Our target is the addiction module antidote protein of the bacterial HigA family.

Here is its sequence: MAQLPPITPGELLSEEFLEPMGITPYRLAKEIGVPLTRIGAILKQGRSITADTDLRLCRFFGLSEGYWLRAQALHDLVVQRRQIADQLERIHPHQPATV

And here is the starting nanobody, numbered sequentially along the chain: QVQLVESGGGLVQPGRSLRLSCAASGYTGIIPTMAWYRQAPGKQRELVASIFFRGSTIYADSVKGRFTISRDNGKNTVYLQMNSLKPEDTAVYYCNVDFGAYWGQGTQVTVSS

This is the structural model for those sequences.
Amino acid sequence: MAQLPPITPGELLSEEFLEPMGITPYRLAKEIGVPLTRIGAILKQGRSITADTDLRLCRFFGLSEGYWLRAQALHDLVVQRRQIADQLERIHPHQPATV
Amino acid sequence: QVQLVESGGGLVQPGRSLRLSCAASGYTGIIPTMAWYRQAPGKQRELVASIFFRGSTIYADSVKGRFTISRDNGKNTVYLQMNSLKPEDTAVYYCNVDFGAYWGQGTQVTVSS
């Protein structure tokens, strides 16, 4: 319904961190010790954030560990729920036997 | 440790306004992401609005143009100005930090004649 396009981790990284801080993808990759192509894939191609990348980004930006993983999980759940809503309706919640 | 305290909820008539506040304490450093969610009875909790430290905002379509999220970074406080309230805005409103890392206890907003 109110379909907020959920922010992707790449959009979040670009728009709220790199661009306002004047940090290039090249510098970020160097500072956190990962290949530039990993940063590029996250920013341009929507590559999933791994725990390794989350920890490195959180250390560099001074964030609570898991920040990027939580952003990603929220995005992925919203998108996936819409795609499989009918299938979810066919799954019946487990109910313990009653007396 | 990290505590979020909401205030400003209440009972109002349709068309009226309310302003919610949420003060964060115990957070180390700058809070990069603050948000308001709401949950009506029998429904899933849904995002209402988010605000990032650098000031960009995201709104649910159902509240865009009526609600405004803002933050005071010096006080680690986020606000939700709710104008033109409708009965369908009735819910418990929750303050949230860092994409679900921390939640407040919620404040009830009821819009009814």

The structures and binding effects that follow are all computed predictions, not experimental findings.

Our first trial mutates the binder from I to Y at position 58, in CDR2, where the isoleucine rests against the target's L4. For this variant, predicted affinity is greatly increased relative to the starting design. The tyrosine lies against the target's P5 and P6 and hydrogen-bonds to its R82, which also gains a salt bridge with binder D61. Aromatic rings stack well on prolines, and that may be the benefit here. This design becomes the running best.

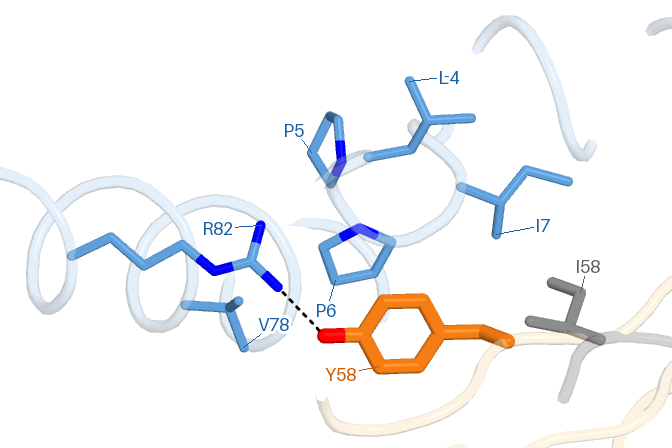
I to Y at position 58, with the old side chain in gray, the new one in orange, and target residues including L4, P5, P6 and R82 in blue. Only one of the repeated predictions is pictured each time, with dashes for its possible hydrogen bonds; some don't hold up in repeat predictions, and the text doesn't count them.

Next comes G to R at position 29, a CDR1 glycine with no lasting contact with the target. This mutation probably impairs binding. The arginine reaches the target's G62 and hydrogen-bonds to its backbone, but perhaps that cannot repay the loss of glycine's backbone freedom. We keep the glycine.

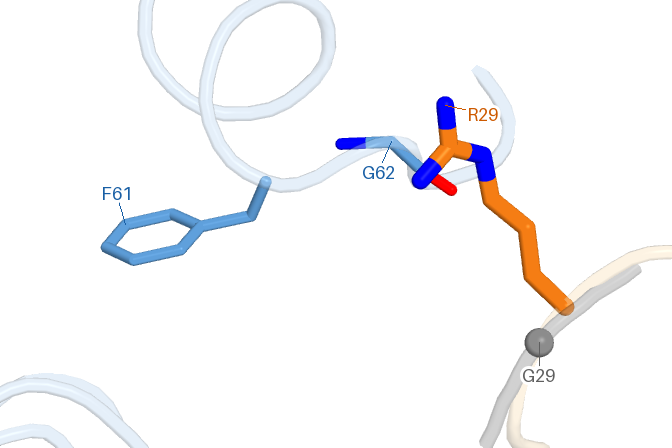
G to R at position 29, beside target residues F61 and G62.

Now take Y to S at position 102, in CDR3, where the tyrosine only grazes the target's S64. Of the two, the running best and the variant, neither is predicted to be the better binder. The serine makes no regular contact, so the ring was presumably contributing little. The running best stands.

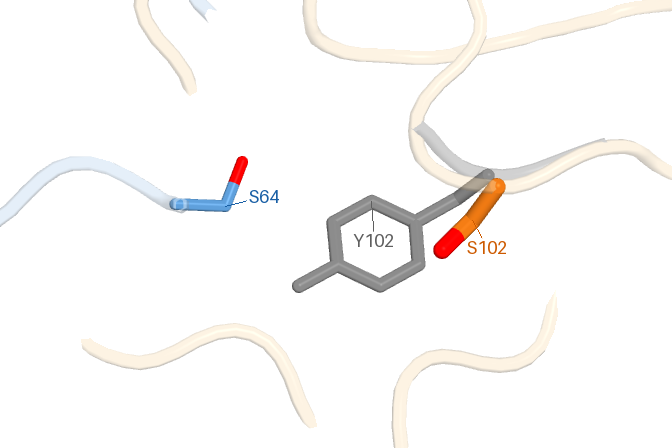
Y to S at position 102, shown with the target's S64.

Staying in CDR3, we have F to M at position 99. This phenylalanine sits among the target's L12, Y67, R70, A71 and L74, and its backbone hydrogen-bonds to R70. It would seem that the mutation leaves predicted affinity lower. Methionine keeps the backbone bond and still touches Y67 and A71, but gives up the other packing, while binder Y102 gains a hydrogen bond to target S64. A slim, flexible chain likely fills this largely hydrophobic patch less well than a ring, and F99 stays.

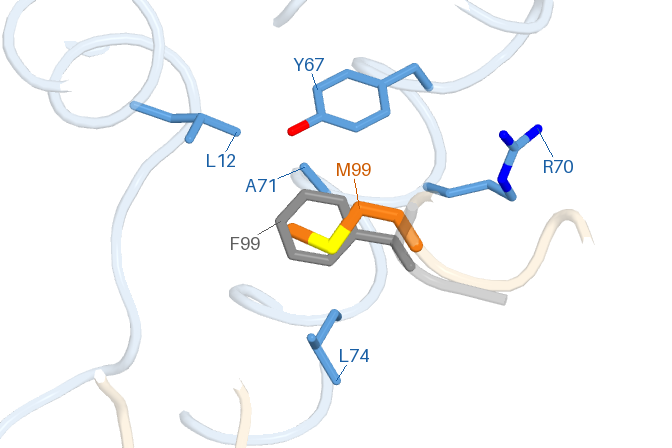
F to M at position 99, among target residues L12, Y67, R70, A71 and L74.

What about A to L at position 101? This CDR3 alanine just brushes the target's S64 and R70. The variant's computed affinity roughly matches that of the running best. Leucine leans on R70, but binder F99 loses its backbone bond to that residue, and binder P32 loses touch with target F17. Gain and loss may simply cancel, and the mutation is not carried forward.

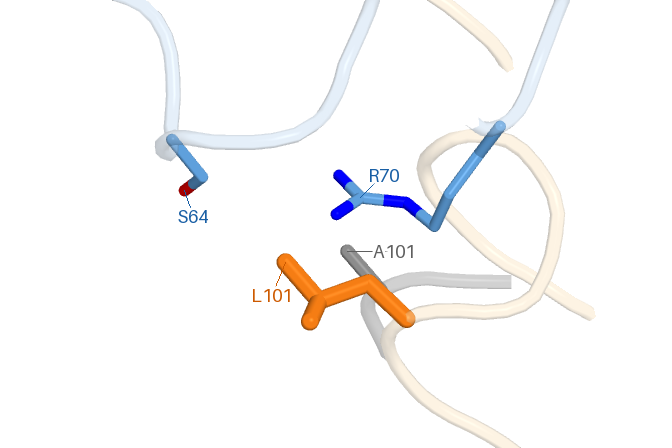
A to L at position 101, with the target's S64 and R70.

In the same loop, consider D to A at position 98. The aspartate lies against the target's Y67 and bonds through its own backbone to the target's R70. The prediction is that this mutation severely impairs binding. The variant cannot be placed on the target with any confidence, so we have no new contacts to inspect. Possibly the aspartate helps hold CDR3 in shape. We retain it.

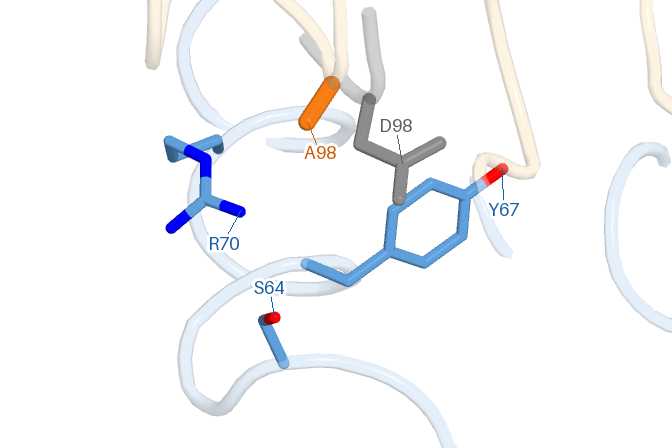
D to A at position 98, with target residues S64, Y67 and R70.

We return to CDR2 for S to R at position 56, where the serine hydrogen-bonds to the target's E16. Between the running best and this variant, the better predicted binder is the variant. The arginine runs alongside the target's I7 and forms salt bridges with its E11 and E15, while the backbone of binder F53 picks up a hydrogen bond to E16. A long, positive side chain appears well suited to this acidic helix. The running best now carries R56 as well as Y58.

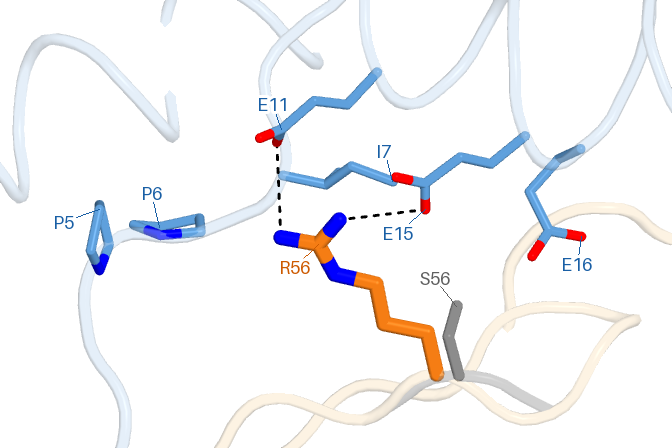
S to R at position 56, with target residues including I7, E11, E15 and E16.

On that background, G to R at position 29 comes up again, with the glycine still making no steady contact. It appears to leave modelled affinity much lower. The arginine touches the target's G62, this time without a hydrogen bond. Binder Y58 gains contact with target L4, but binder L47 parts from target L74, and the target's E16 loses both its bond to binder F53 and its packing with binder R54. Such scattered changes suggest that the whole nanobody shifts. The mutation is dropped.

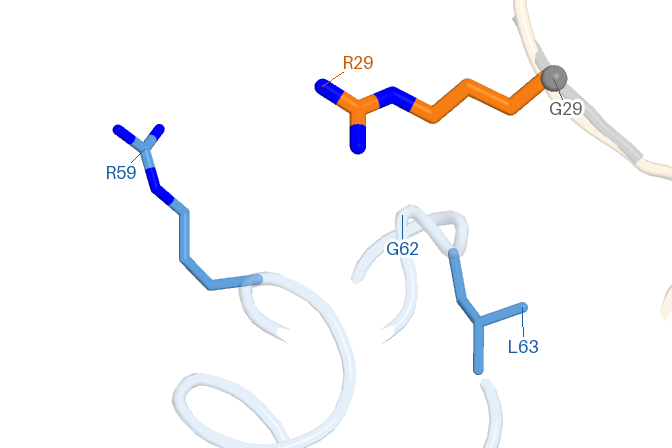
G to R at position 29, with the previous binder overlaid on the new pose near target residues R59, G62 and L63.

Nearby in CDR1 is I to M at position 31, where the isoleucine has no regular partner on the target. Here predicted affinity is decreased relative to the running best. The methionine has no partner either, so the contacts do not explain the result. I31 remains.

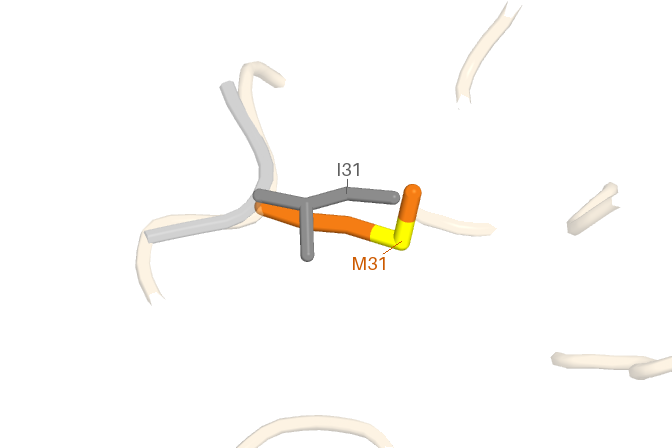
I to M at position 31, with no target residue near enough to show.

Next door, we have I to G at position 30, another isoleucine without a stable target contact. By prediction, this probably weakens binding. Glycine makes no contact itself, but binder P32 comes away from the target's F17 and Y67, while binder I31 now meets F17. The isoleucine may therefore support the loop shape that positions P32, and we keep it.

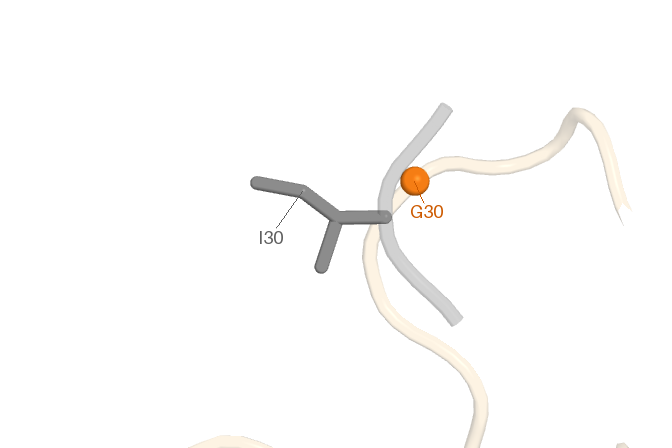
I to G at position 30, with no target residue within drawing range.

Now R to W at position 54, in CDR2. The arginine rests on the target's E16 and P20, and its backbone hydrogen-bonds to E16. Of the running best and the variant, neither is expected to bind appreciably better. Tryptophan reproduces those same contacts, which suggests that they do not need a positive charge. The running best is unchanged.

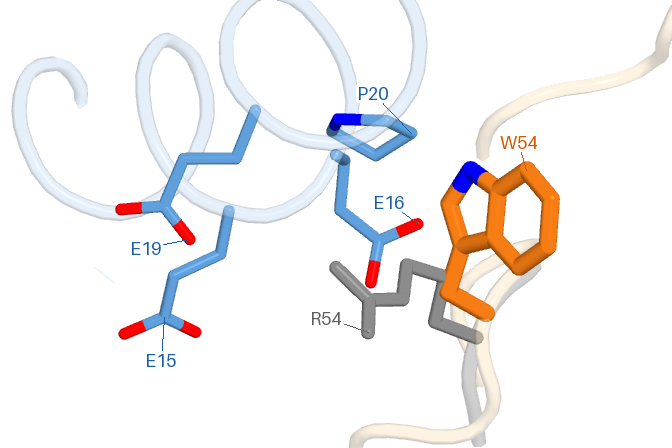
R to W at position 54, alongside the target's E15, E16, E19 and P20.

Then comes Y to W at position 58. Recall that this tyrosine lies on the target's P5 and P6 and bonds to its R82. It would seem that the mutation leaves predicted affinity about where it was. Tryptophan hydrogen-bonds instead to the backbone of target L4, and sits against target P6 and V78. Apparently either ring can serve, each with its own polar partner. We continue with tyrosine.

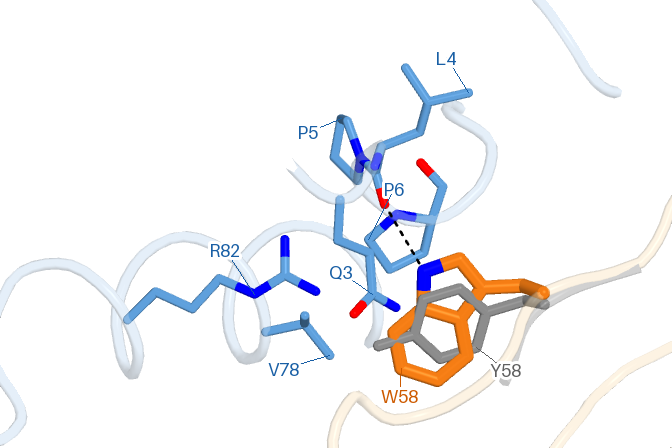
Y to W at position 58, with target residues including L4, P5, P6, V78 and R82.

Another CDR2 trial is F to Q at position 52, where the phenylalanine touches the target's I7, L12 and E16. For this variant, computed affinity is increased over the running best. Glutamine keeps I7 and E16, loses L12 and adds no new partner, so the contacts alone do not account for the gain. One possibility is that a polar amide is more comfortable than a hydrophobic ring beside the charged E16. Q52 joins R56 and Y58 in the running best.

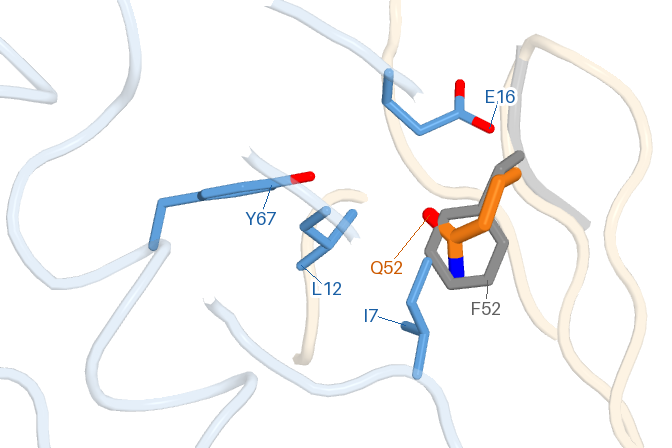
F to Q at position 52, among the target's I7, L12, E16 and Y67.

Now consider Y to I at position 58, which restores the starting residue. At this point the tyrosine touches the target's Q3, P5 and P6 and still bonds to its R82. The mutation is predicted to impair binding greatly. Isoleucine retains only P6, and the target's Q3 also loses its hydrogen bond to the backbone of binder Y59 and its contact with binder K64. A large aromatic seems to help hold the target's N-terminal stretch against the nanobody. Y58 stays.

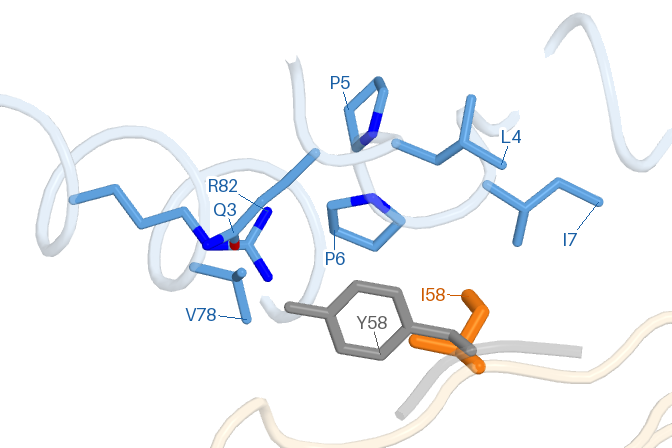
Y to I at position 58, with target residues including Q3, P5, P6 and R82.

Back in CDR3, we have A to D at position 101, the alanine that skims the target's S64 and R70. Of the two designs, the better predicted binder is the running best. The aspartate does hydrogen-bond to S64, and it lies against R70 in a salt bridge. But binder F99 loses its backbone bond to R70, binder R56 its bond to the backbone of target P5, and binder K64 its contact with target Q3. The new polar contacts may not cover those losses and the cost of stripping water from a charge. We keep alanine.

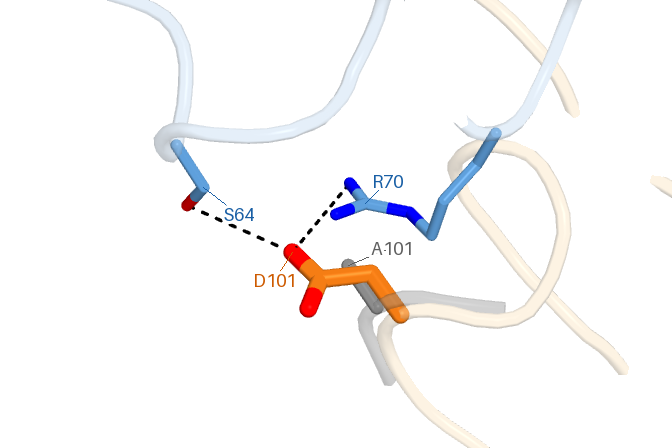
A to D at position 101, next to target residues S64 and R70.

Take D to I at position 98, where the aspartate still touches the target's Y67 and makes its backbone bond to the target's R70. This would seem to leave predicted affinity far lower. As with alanine, no reliable bound arrangement emerges. Since both a small and a bulky nonpolar residue fare badly, the aspartate's charge or hydrogen bonding may be what matters, though its target contacts do not show how. The mutation is set aside.

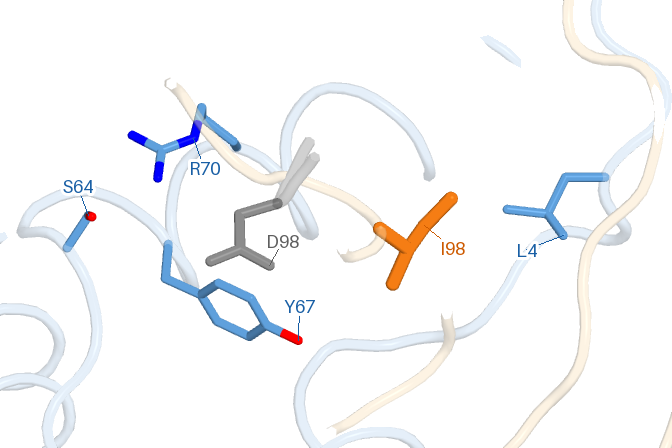
D to I at position 98, with the target's L4, S64, Y67 and R70.

So the best design overall carries three mutations, all in CDR2: F to Q at position 52, S to R at position 56, and I to Y at position 58. Its interface is modelled with confidence, and it is predicted to bind far better than the starting nanobody.

Here is its sequence: QVQLVESGGGLVQPGRSLRLSCAASGYTGIIPTMAWYRQAPGKQRELVASIQFRGRTYYADSVKGRFTISRDNGKNTVYLQMNSLKPEDTAVYYCNVDFGAYWGQGTQVTVSS

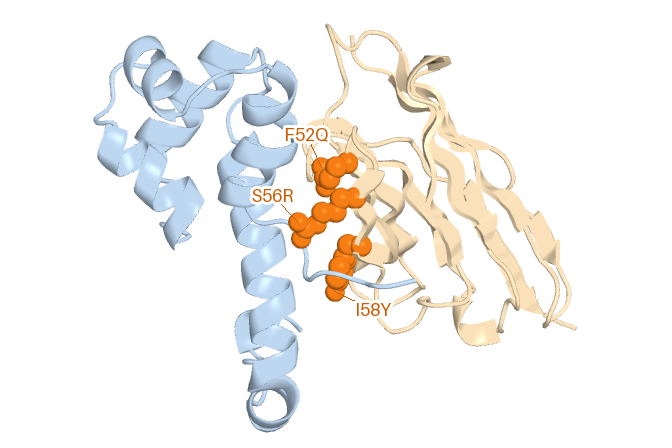
The whole final complex, with the target in pale blue, the binder in pale orange, and the side chains that differ from the start as orange spheres.

What, then, does this target want from a binder? In CDR2, the predictions favor a large aromatic at position 58, either Y or W, against the target's N-terminal stretch around P6. They favor a long, positive side chain at 56, facing the target's E11 and E15, and glutamine over phenylalanine at 52. Position 54 holds the target's E16 and P20 with either R or W.

In CDR3, they favor keeping aspartate at 98 and the phenylalanine ring at 99, which spans the target's L12, Y67, R70, A71 and L74. Around these, the modelled interface draws on binder P32 and T33 at the target's Y67, and on framework residues L47 and D61 at the target's L74 and R82.

And they argue against alanine or isoleucine at binder position 98, methionine at 99, isoleucine at 58 and aspartate at 101. They also favor leaving the binder's G29, I30 and I31 alone: these make no steady contact with the target, yet every mutation tried there lowers predicted affinity.